The target is a response regulator from a Betaproteobacteria bacterium.

Target sequence: MRVLVIEDNVDLRDYLRLALESQEYEVFTARNGQEALGYLNGHPVDVVLTDLFMPEMDGIETISTVRKQFPSVRVVAMSGRPGVDYLSVARELGVACTLRKPFEIDELLAALKNLQP

Starting nanobody, numbered sequentially along the chain: EVQLVESGGGLVEAGGSLRLSCVASGLDSAFFVMAWFRQVPGQEREFVSHIFNIGDETYYADSVKGRFTISRDNAKNAMYLQMNELKPDDTAVYYCAATRRVSDDYNSPSGFDFWGQGTQVTVSS

Backbone model:
């Protein structure tokens, strides 16, 4: 299963990549939604894992565009922002799973396993 | 169960140095993030420094930048804090903290789910 990880923090992005590669996923990374959409235009991806708060293009706009332009790509959204329930908005956009930070890495792994055919 | 054990605290004169150690033990003790916090009686725990288990970047509170250096040894499940040019204001109980959780804020105690019992650092003038 091919996973595109969208995360602007380099250490967290590398941690997520290594954790997923240890479970034998094929992992690609992007720093923001714009970079991710560029990748999707040229490469098949099964799942997008995205943080909802990123510079330059917010995660909600990224999810909306992915759902519109790549409807077979499933989305897993993560957020920890208090005060505004962006995960509820992401669910209305039809994401496959939401993860509220802080979460255990095993919760992400379980969510991705449940998305496998 | 997971245990975090701090060591290296003590009494030191202003301008002196100490090196704190934190060793994690137990099943699944390979943590994504480890951190140092400190606490003065009657105050909230204060962020000192954190370090990820990957990459080269380290993070410091402004009050300790240039004087403190955090490091880790992943093979030993250990984290260290080299404290130089110590000041009386550095007097506190220093806590080791750790987590495997994905979070937005590793400068807050709420980002961490494993804690040591603390080691006292006392800096005399």

All structures and binding outcomes described here are computed predictions, not measurements.

## Variant 1: I54→S and G111→L

In the starting binder, I54 in CDR2 rests against target D14, Y15 and L18, while G111 in CDR3 has no consistent partner. With I54→S and G111→L, predicted affinity improves, and this variant becomes the incumbent, the design on which further substitutions are made.

S54 hydrogen-bonds to target D11 and L111 meets target P102. Binder R101 leaves P102, and binder R100 reaches target I105. Either the new polar bond or the added nonpolar contact could account for the gain.

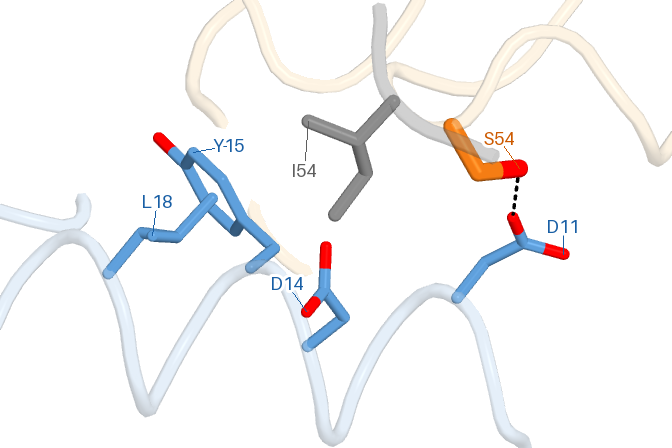
I54→S beside target D11, D14, Y15 and L18, with the old side chain gray, the new one orange and target residues blue. In every panel, a dashed line is a polar contact in that particular model; the text counts only contacts that most of the models share.

## Variant 2: F32→K

The ring of binder F32, in CDR1, lies against target D11, L12 and Y15. With F32→K applied, binding is expected to be reduced, so the incumbent stays.

The lysine only grazes Y15, and the binder shifts, losing the bond from its S54 to target D11. A flexible, charged side chain probably suits the nonpolar surface of L12 and Y15 poorly.

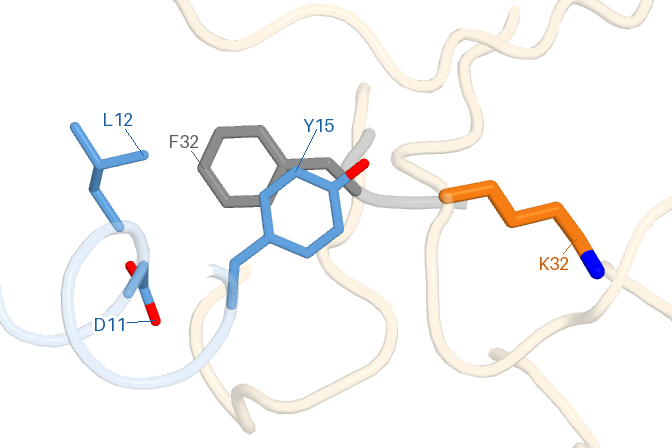
F32→K with target D11, L12 and Y15.

## Variant 3: A30→P and D113→H

Binder A30 in CDR1 makes no lasting contact, and D113 in CDR3 sits near another acid, target E104. A30→P and D113→H leave the nanobody a stronger predicted binder, and both are kept.

A backbone hydrogen bond to target Y15 now comes from binder P30 instead of R100, while H113 has no regular partner. Relief of charge repulsion is a plausible cause, as is a stiffer CDR1.

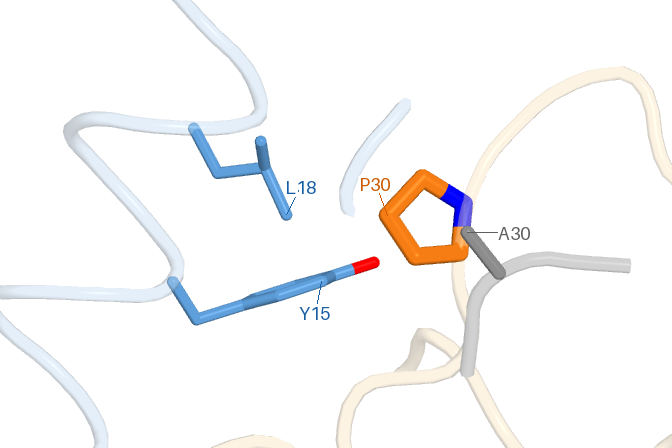
A30→P with target Y15 and L18.

## Variant 4: R100→F

Binder R100 in CDR3 leans on target I105. R100→F yields a binder modelled to grip far less firmly than the incumbent, and it is dropped.

F100 loses I105 and takes over the backbone bond to target Y15 from binder P30. Arginine's reach, or its positive charge near an acidic surface, may be what the ring cannot replace.

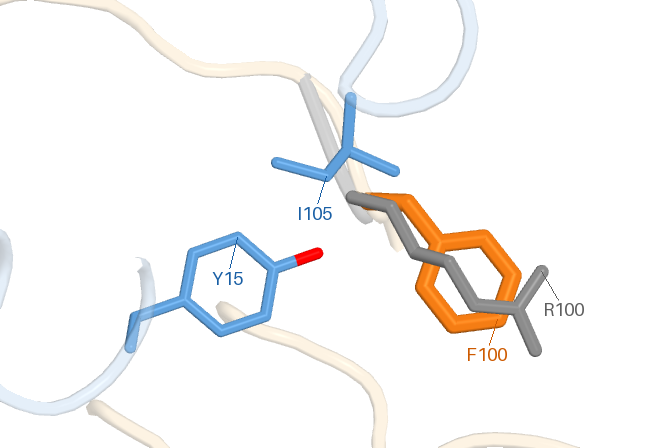
R100→F with target Y15 and I105.

## Variant 5: S54→L and R100→V

S54→L removes the binder hydroxyl that bonds to target D11, and R100→V shortens the side chain lying against target I105. Predicted affinity worsens, and neither is kept.

L54 touches target L18, and V100 pairs backbone to backbone with I105. The binder also moves, drawing its F32 away from target D11 and L12. The new contacts apparently fail to repay these losses, though either substitution could be responsible.

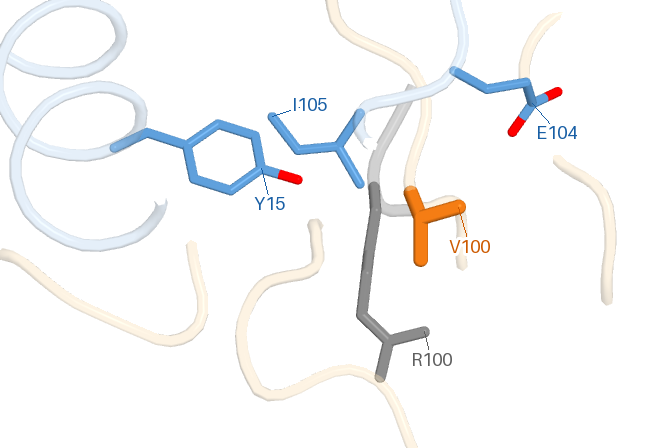
R100→V with target Y15, E104 and I105.

## Variant 6: N53→L and R100→V

Binder N53 in CDR2 just brushes target L18, while R100 contacts target I105. With N53→L and R100→V applied, computed binding is greatly reduced, and the incumbent stands.

L53 only skims target Y15, and V100 replaces binder P30 as that tyrosine's backbone partner. Each variant lacking R100 has fared worse, which points to the arginine, although L53 may add its own cost.

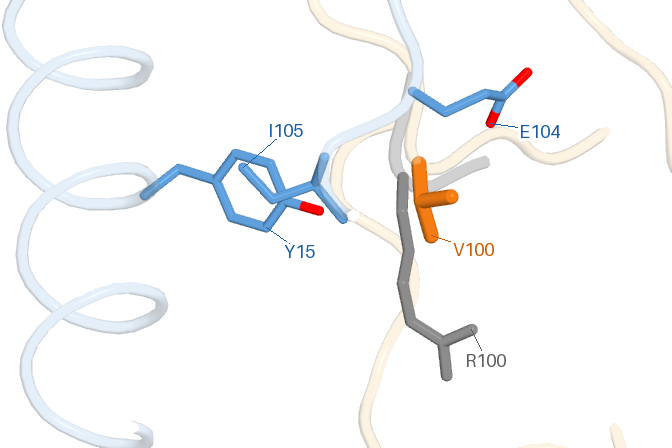
R100→V beside target Y15, E104 and I105.

## Variant 7: F32→P

Binder F32 still spans target D11, L12 and Y15. F32→P makes the nanobody a stronger binder in the prediction and is carried forward.

Proline keeps only the Y15 contact, but other parts adjust. The backbone bond to Y15 returns from binder P30 to R100, which leaves target I105. Binder V102 trades target K101 for L16, and binder D56 approaches the like-charged target D11. A compact, rigid residue here may help CDR3 settle against the target.

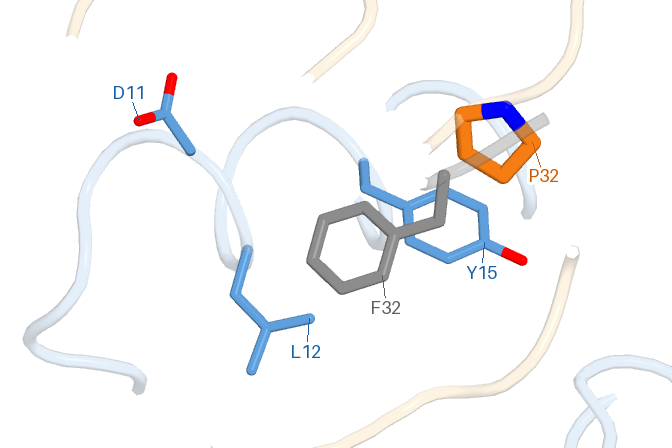
F32→P with target D11, L12 and Y15.

## Variant 8: P32→L and R101→K

Binder P32 touches target Y15, and R101 in CDR3 lies along target F103 and E104, forming a salt bridge with the latter. P32→L with R101→K yields a binder expected to hold less firmly than the incumbent, so both are discarded.

L32 still meets Y15, but K101 touches E104 without the salt bridge and loses F103. Binder R100 also lets go of target Y15, and binder V102 of target L16. Losing either proline's rigidity or arginine's broad charged group could explain the decline.

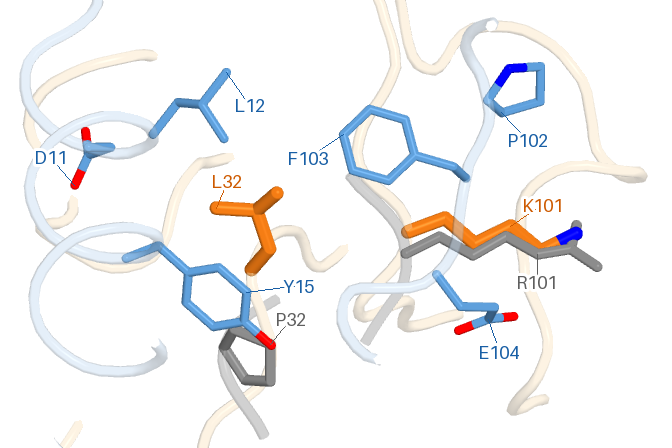
R101→K and P32→L with target D11, L12, Y15, P102, F103 and E104.

## Variant 9: H113→R

In the current incumbent, binder H113 touches target E104 and hydrogen-bonds to it. After H113→R, predicted affinity is about the same, and histidine stays.

Despite its complementary charge, the arginine finds no stable contact. The bond from this position to E104 therefore seems to contribute little.

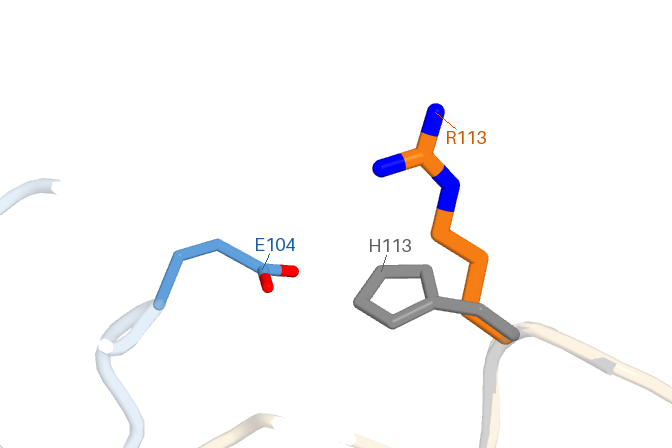
H113→R with target E104.

## Variant 10: F52→G and R101→K

Binder F52 in CDR2 covers target D11 and L12, while R101 engages target F103 and E104. With F52→G and R101→K applied, binding is predicted to fall sharply, and the pair is rejected.

G52 scarcely reaches D11. K101 retains the E104 salt bridge this time but again loses F103, and binder V102 leaves target L16. Stripping the ring from L12 is a likely cost, though it cannot be separated from the lysine's effect.

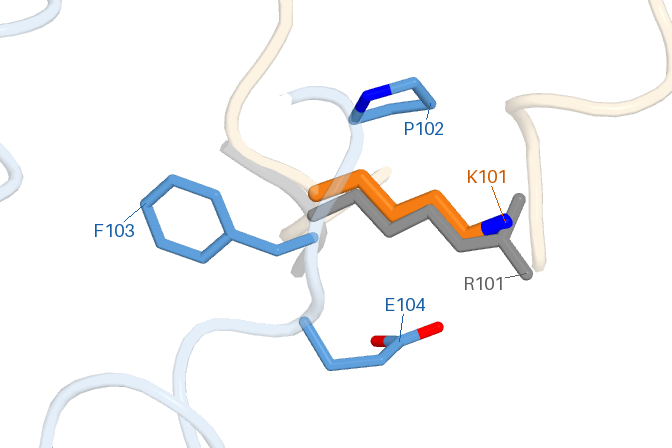
R101→K with target P102, F103 and E104.

## Variant 11: F31→L

Binder F31 in CDR1 has no persistent contact with the target. F31→L leaves a roughly equal predicted binder, and the incumbent is retained.

Leucine finds no partner either, consistent with a mild hydrophobic exchange outside the contact surface.

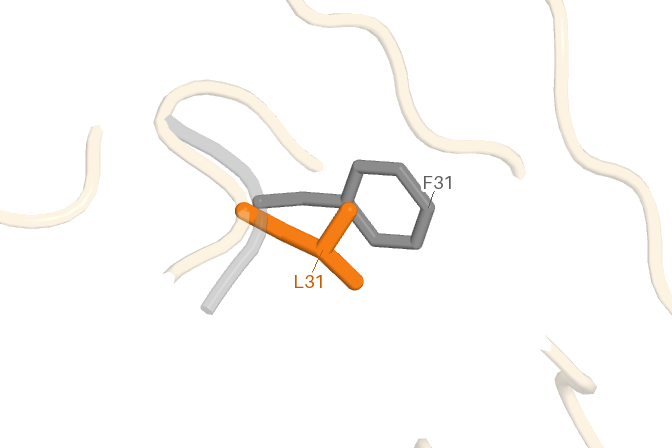
F31→L, with no target residue near enough to draw.

## Variant 12: P32→F and F52→R

Binder P32 sits against target Y15, and F52 against target D11 and L12. With P32→F and F52→R, modelled binding weakens, so neither is adopted.

The binder repositions, with F32 regaining its earlier contacts and V102 losing target L16. R52 touches D11 but forms no salt bridge and misses L12. Undoing the proline substitution may be explanation enough, so the arginine's share is uncertain.

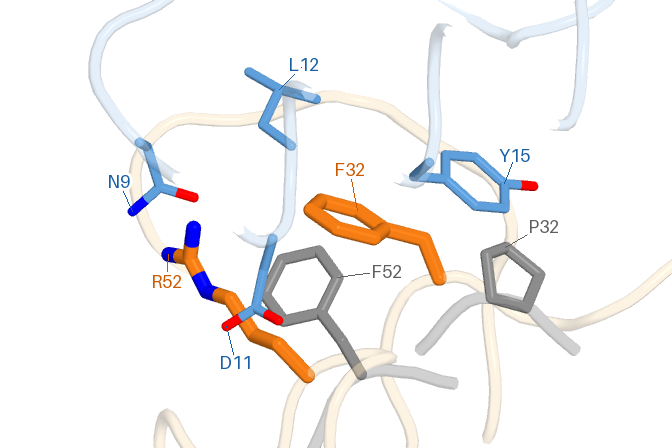
P32→F and F52→R with target N9, D11, L12 and Y15.

## Variant 13: E57→N and V102→Y

Binder E57 in CDR2 makes a backbone hydrogen bond to target D11 but also puts a negative charge beside it. Binder V102 in CDR3 contacts target L12, L16 and F103, pairing with the F103 backbone. E57→N and V102→Y yield a binder predicted to grip more firmly, and it becomes the incumbent.

N57 bonds to D11 without the repulsion. Y102 preserves valine's contacts, adds target Y15, M78 and K101, and hydrogen-bonds to target E7. Binder V33 also reaches Y15, and binder R100 pairs with the backbone of target I105. Tyrosine appears to fill a largely nonpolar pocket while satisfying its hydroxyl, but removing the charge at 57 may matter too.

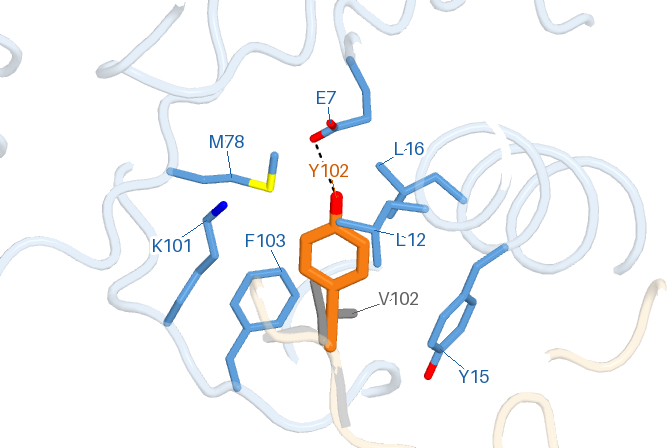
V102→Y with target E7, L12, Y15, L16, M78, K101 and F103.

## Variant 14: P32→N and Y102→V

P32→N replaces the binder proline on target Y15, and Y102→V removes the ring that extends to target E7 and M78. Computed affinity worsens, and the incumbent is unchanged.

N32 still touches Y15, but V102 retains only target L12, K101 and F103. Binder F52 loses L12, and binder Y59 its bond to target D11. This fits a preference for a filled pocket, although the loss of proline confounds the comparison.

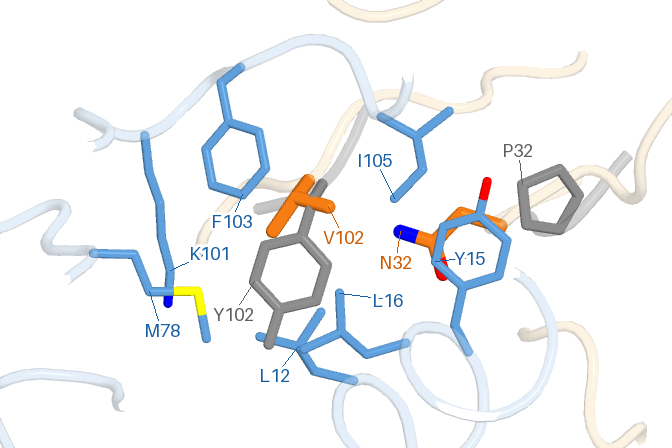
Y102→V and P32→N with target L12, Y15, L16, M78, K101, F103 and I105.

## Variant 15: S29→L

Binder S29 in CDR1 has no regular partner on the target. With S29→L applied, binding is expected to be much reduced, and serine stays.

Leucine makes no lasting contact either, and the only loss is binder V33 against target Y15. The contacts do not explain so large a drop; an effect on loop shape is possible.

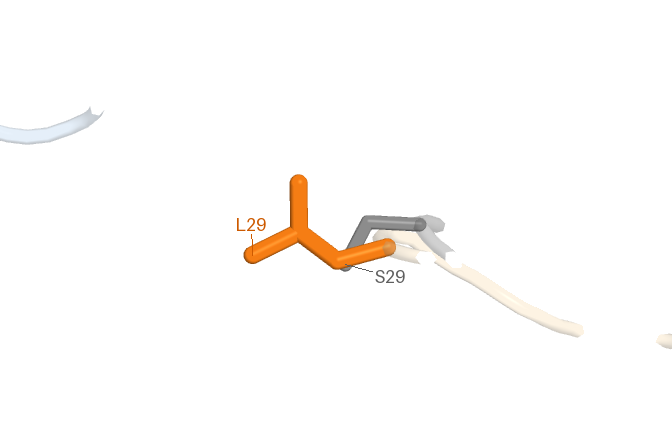
S29→L, with no target residue close enough to show.

## Variant 16: S103→A

Binder S103 in CDR3 lightly brushes target L12, K101 and P102. S103→A leaves the nanobody about as good a binder in the model, and it is not taken up.

Alanine still grazes L12 and P102, suggesting that the hydroxyl adds little.

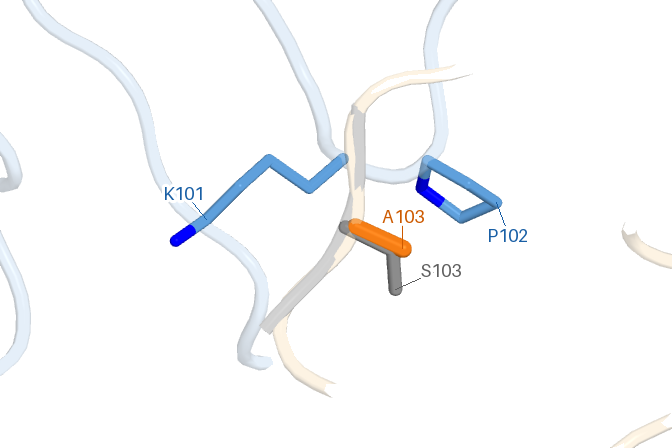
S103→A with target K101 and P102.

## Variant 17: P32→L

Binder P32, resting on target Y15, is now replaced on its own. With P32→L, predicted binding weakens greatly, and proline is retained.

Leucine touches both target L12 and Y15. However, binder V33 loses Y15, binder R100 its backbone bond to target I105, and binder R101 its packing against target E104. Proline's value probably lies in positioning the surrounding loops, which extra local contact does not replace.

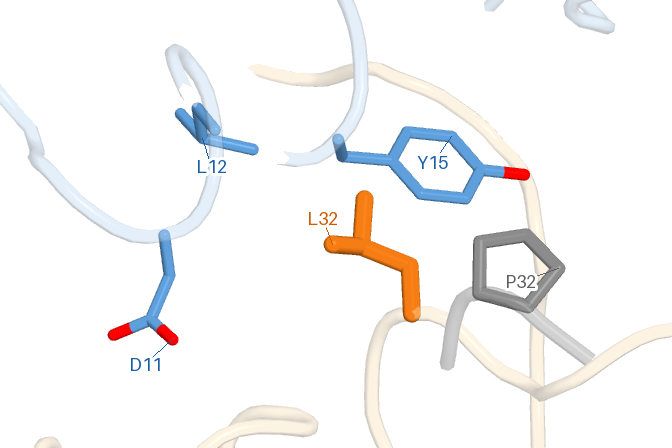
P32→L with target D11, L12 and Y15.

## The resulting design

The best design is variant 13, which is predicted to bind far better than the start and has a confidently modelled interface. It carries A30→P, F32→P, I54→S, E57→N, V102→Y, G111→L and D113→H.

Final sequence: EVQLVESGGGLVEAGGSLRLSCVASGLDSPFPVMAWFRQVPGQEREFVSHIFNSGDNTYYADSVKGRFTISRDNAKNAMYLQMNELKPDDTAVYYCAATRRYSDDYNSPSLFHFWGQGTQVTVSS

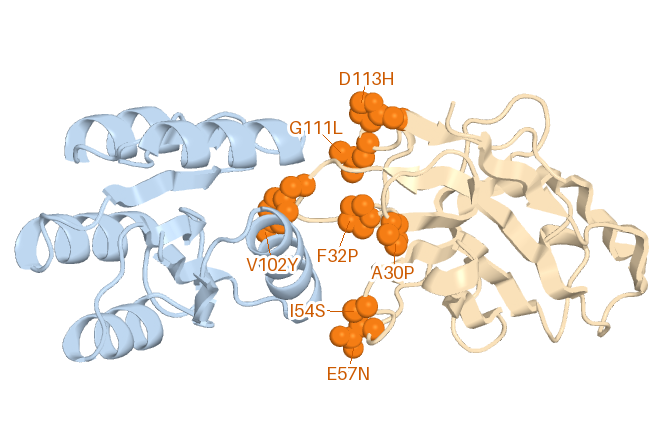
The whole final complex, with the target pale blue, the binder pale orange and side chains that differ from the start as orange spheres.

## What this target wants

The predictions favor a CDR3 lying along target K101 to I105, held by backbone hydrogen bonds from binder positions 100 and 102. Arginine is preferred at 100, and probably at 101, where it forms a salt bridge with target E104. Tyrosine at 102 appears to suit the pocket lined by target L12, L16, M78 and F103, with E7 available to its hydroxyl. Binder D104 pairs with target K101 and binder L111 covers target P102, though D104 is untested and neither Y102 nor L111 is tested alone.

In CDR1, the clearest preference is proline at 32, against target Y15. Around target D11, the favored design keeps an aromatic ring at binder 52 and neutral polar side chains at 54, 57 and 59, although the evidence at 52, 54 and 57 comes from paired substitutions and 59 is never varied.

The predictions argue against lysine, leucine or phenylalanine at binder 32, hydrophobic replacements at 100 and leucine at 29. More tentatively, they disfavor acids at binder 57 and 113, which face target D11 and E104. Binder positions 31 and 103 tolerate the conservative changes tried, and 113 accepts arginine about as well as histidine.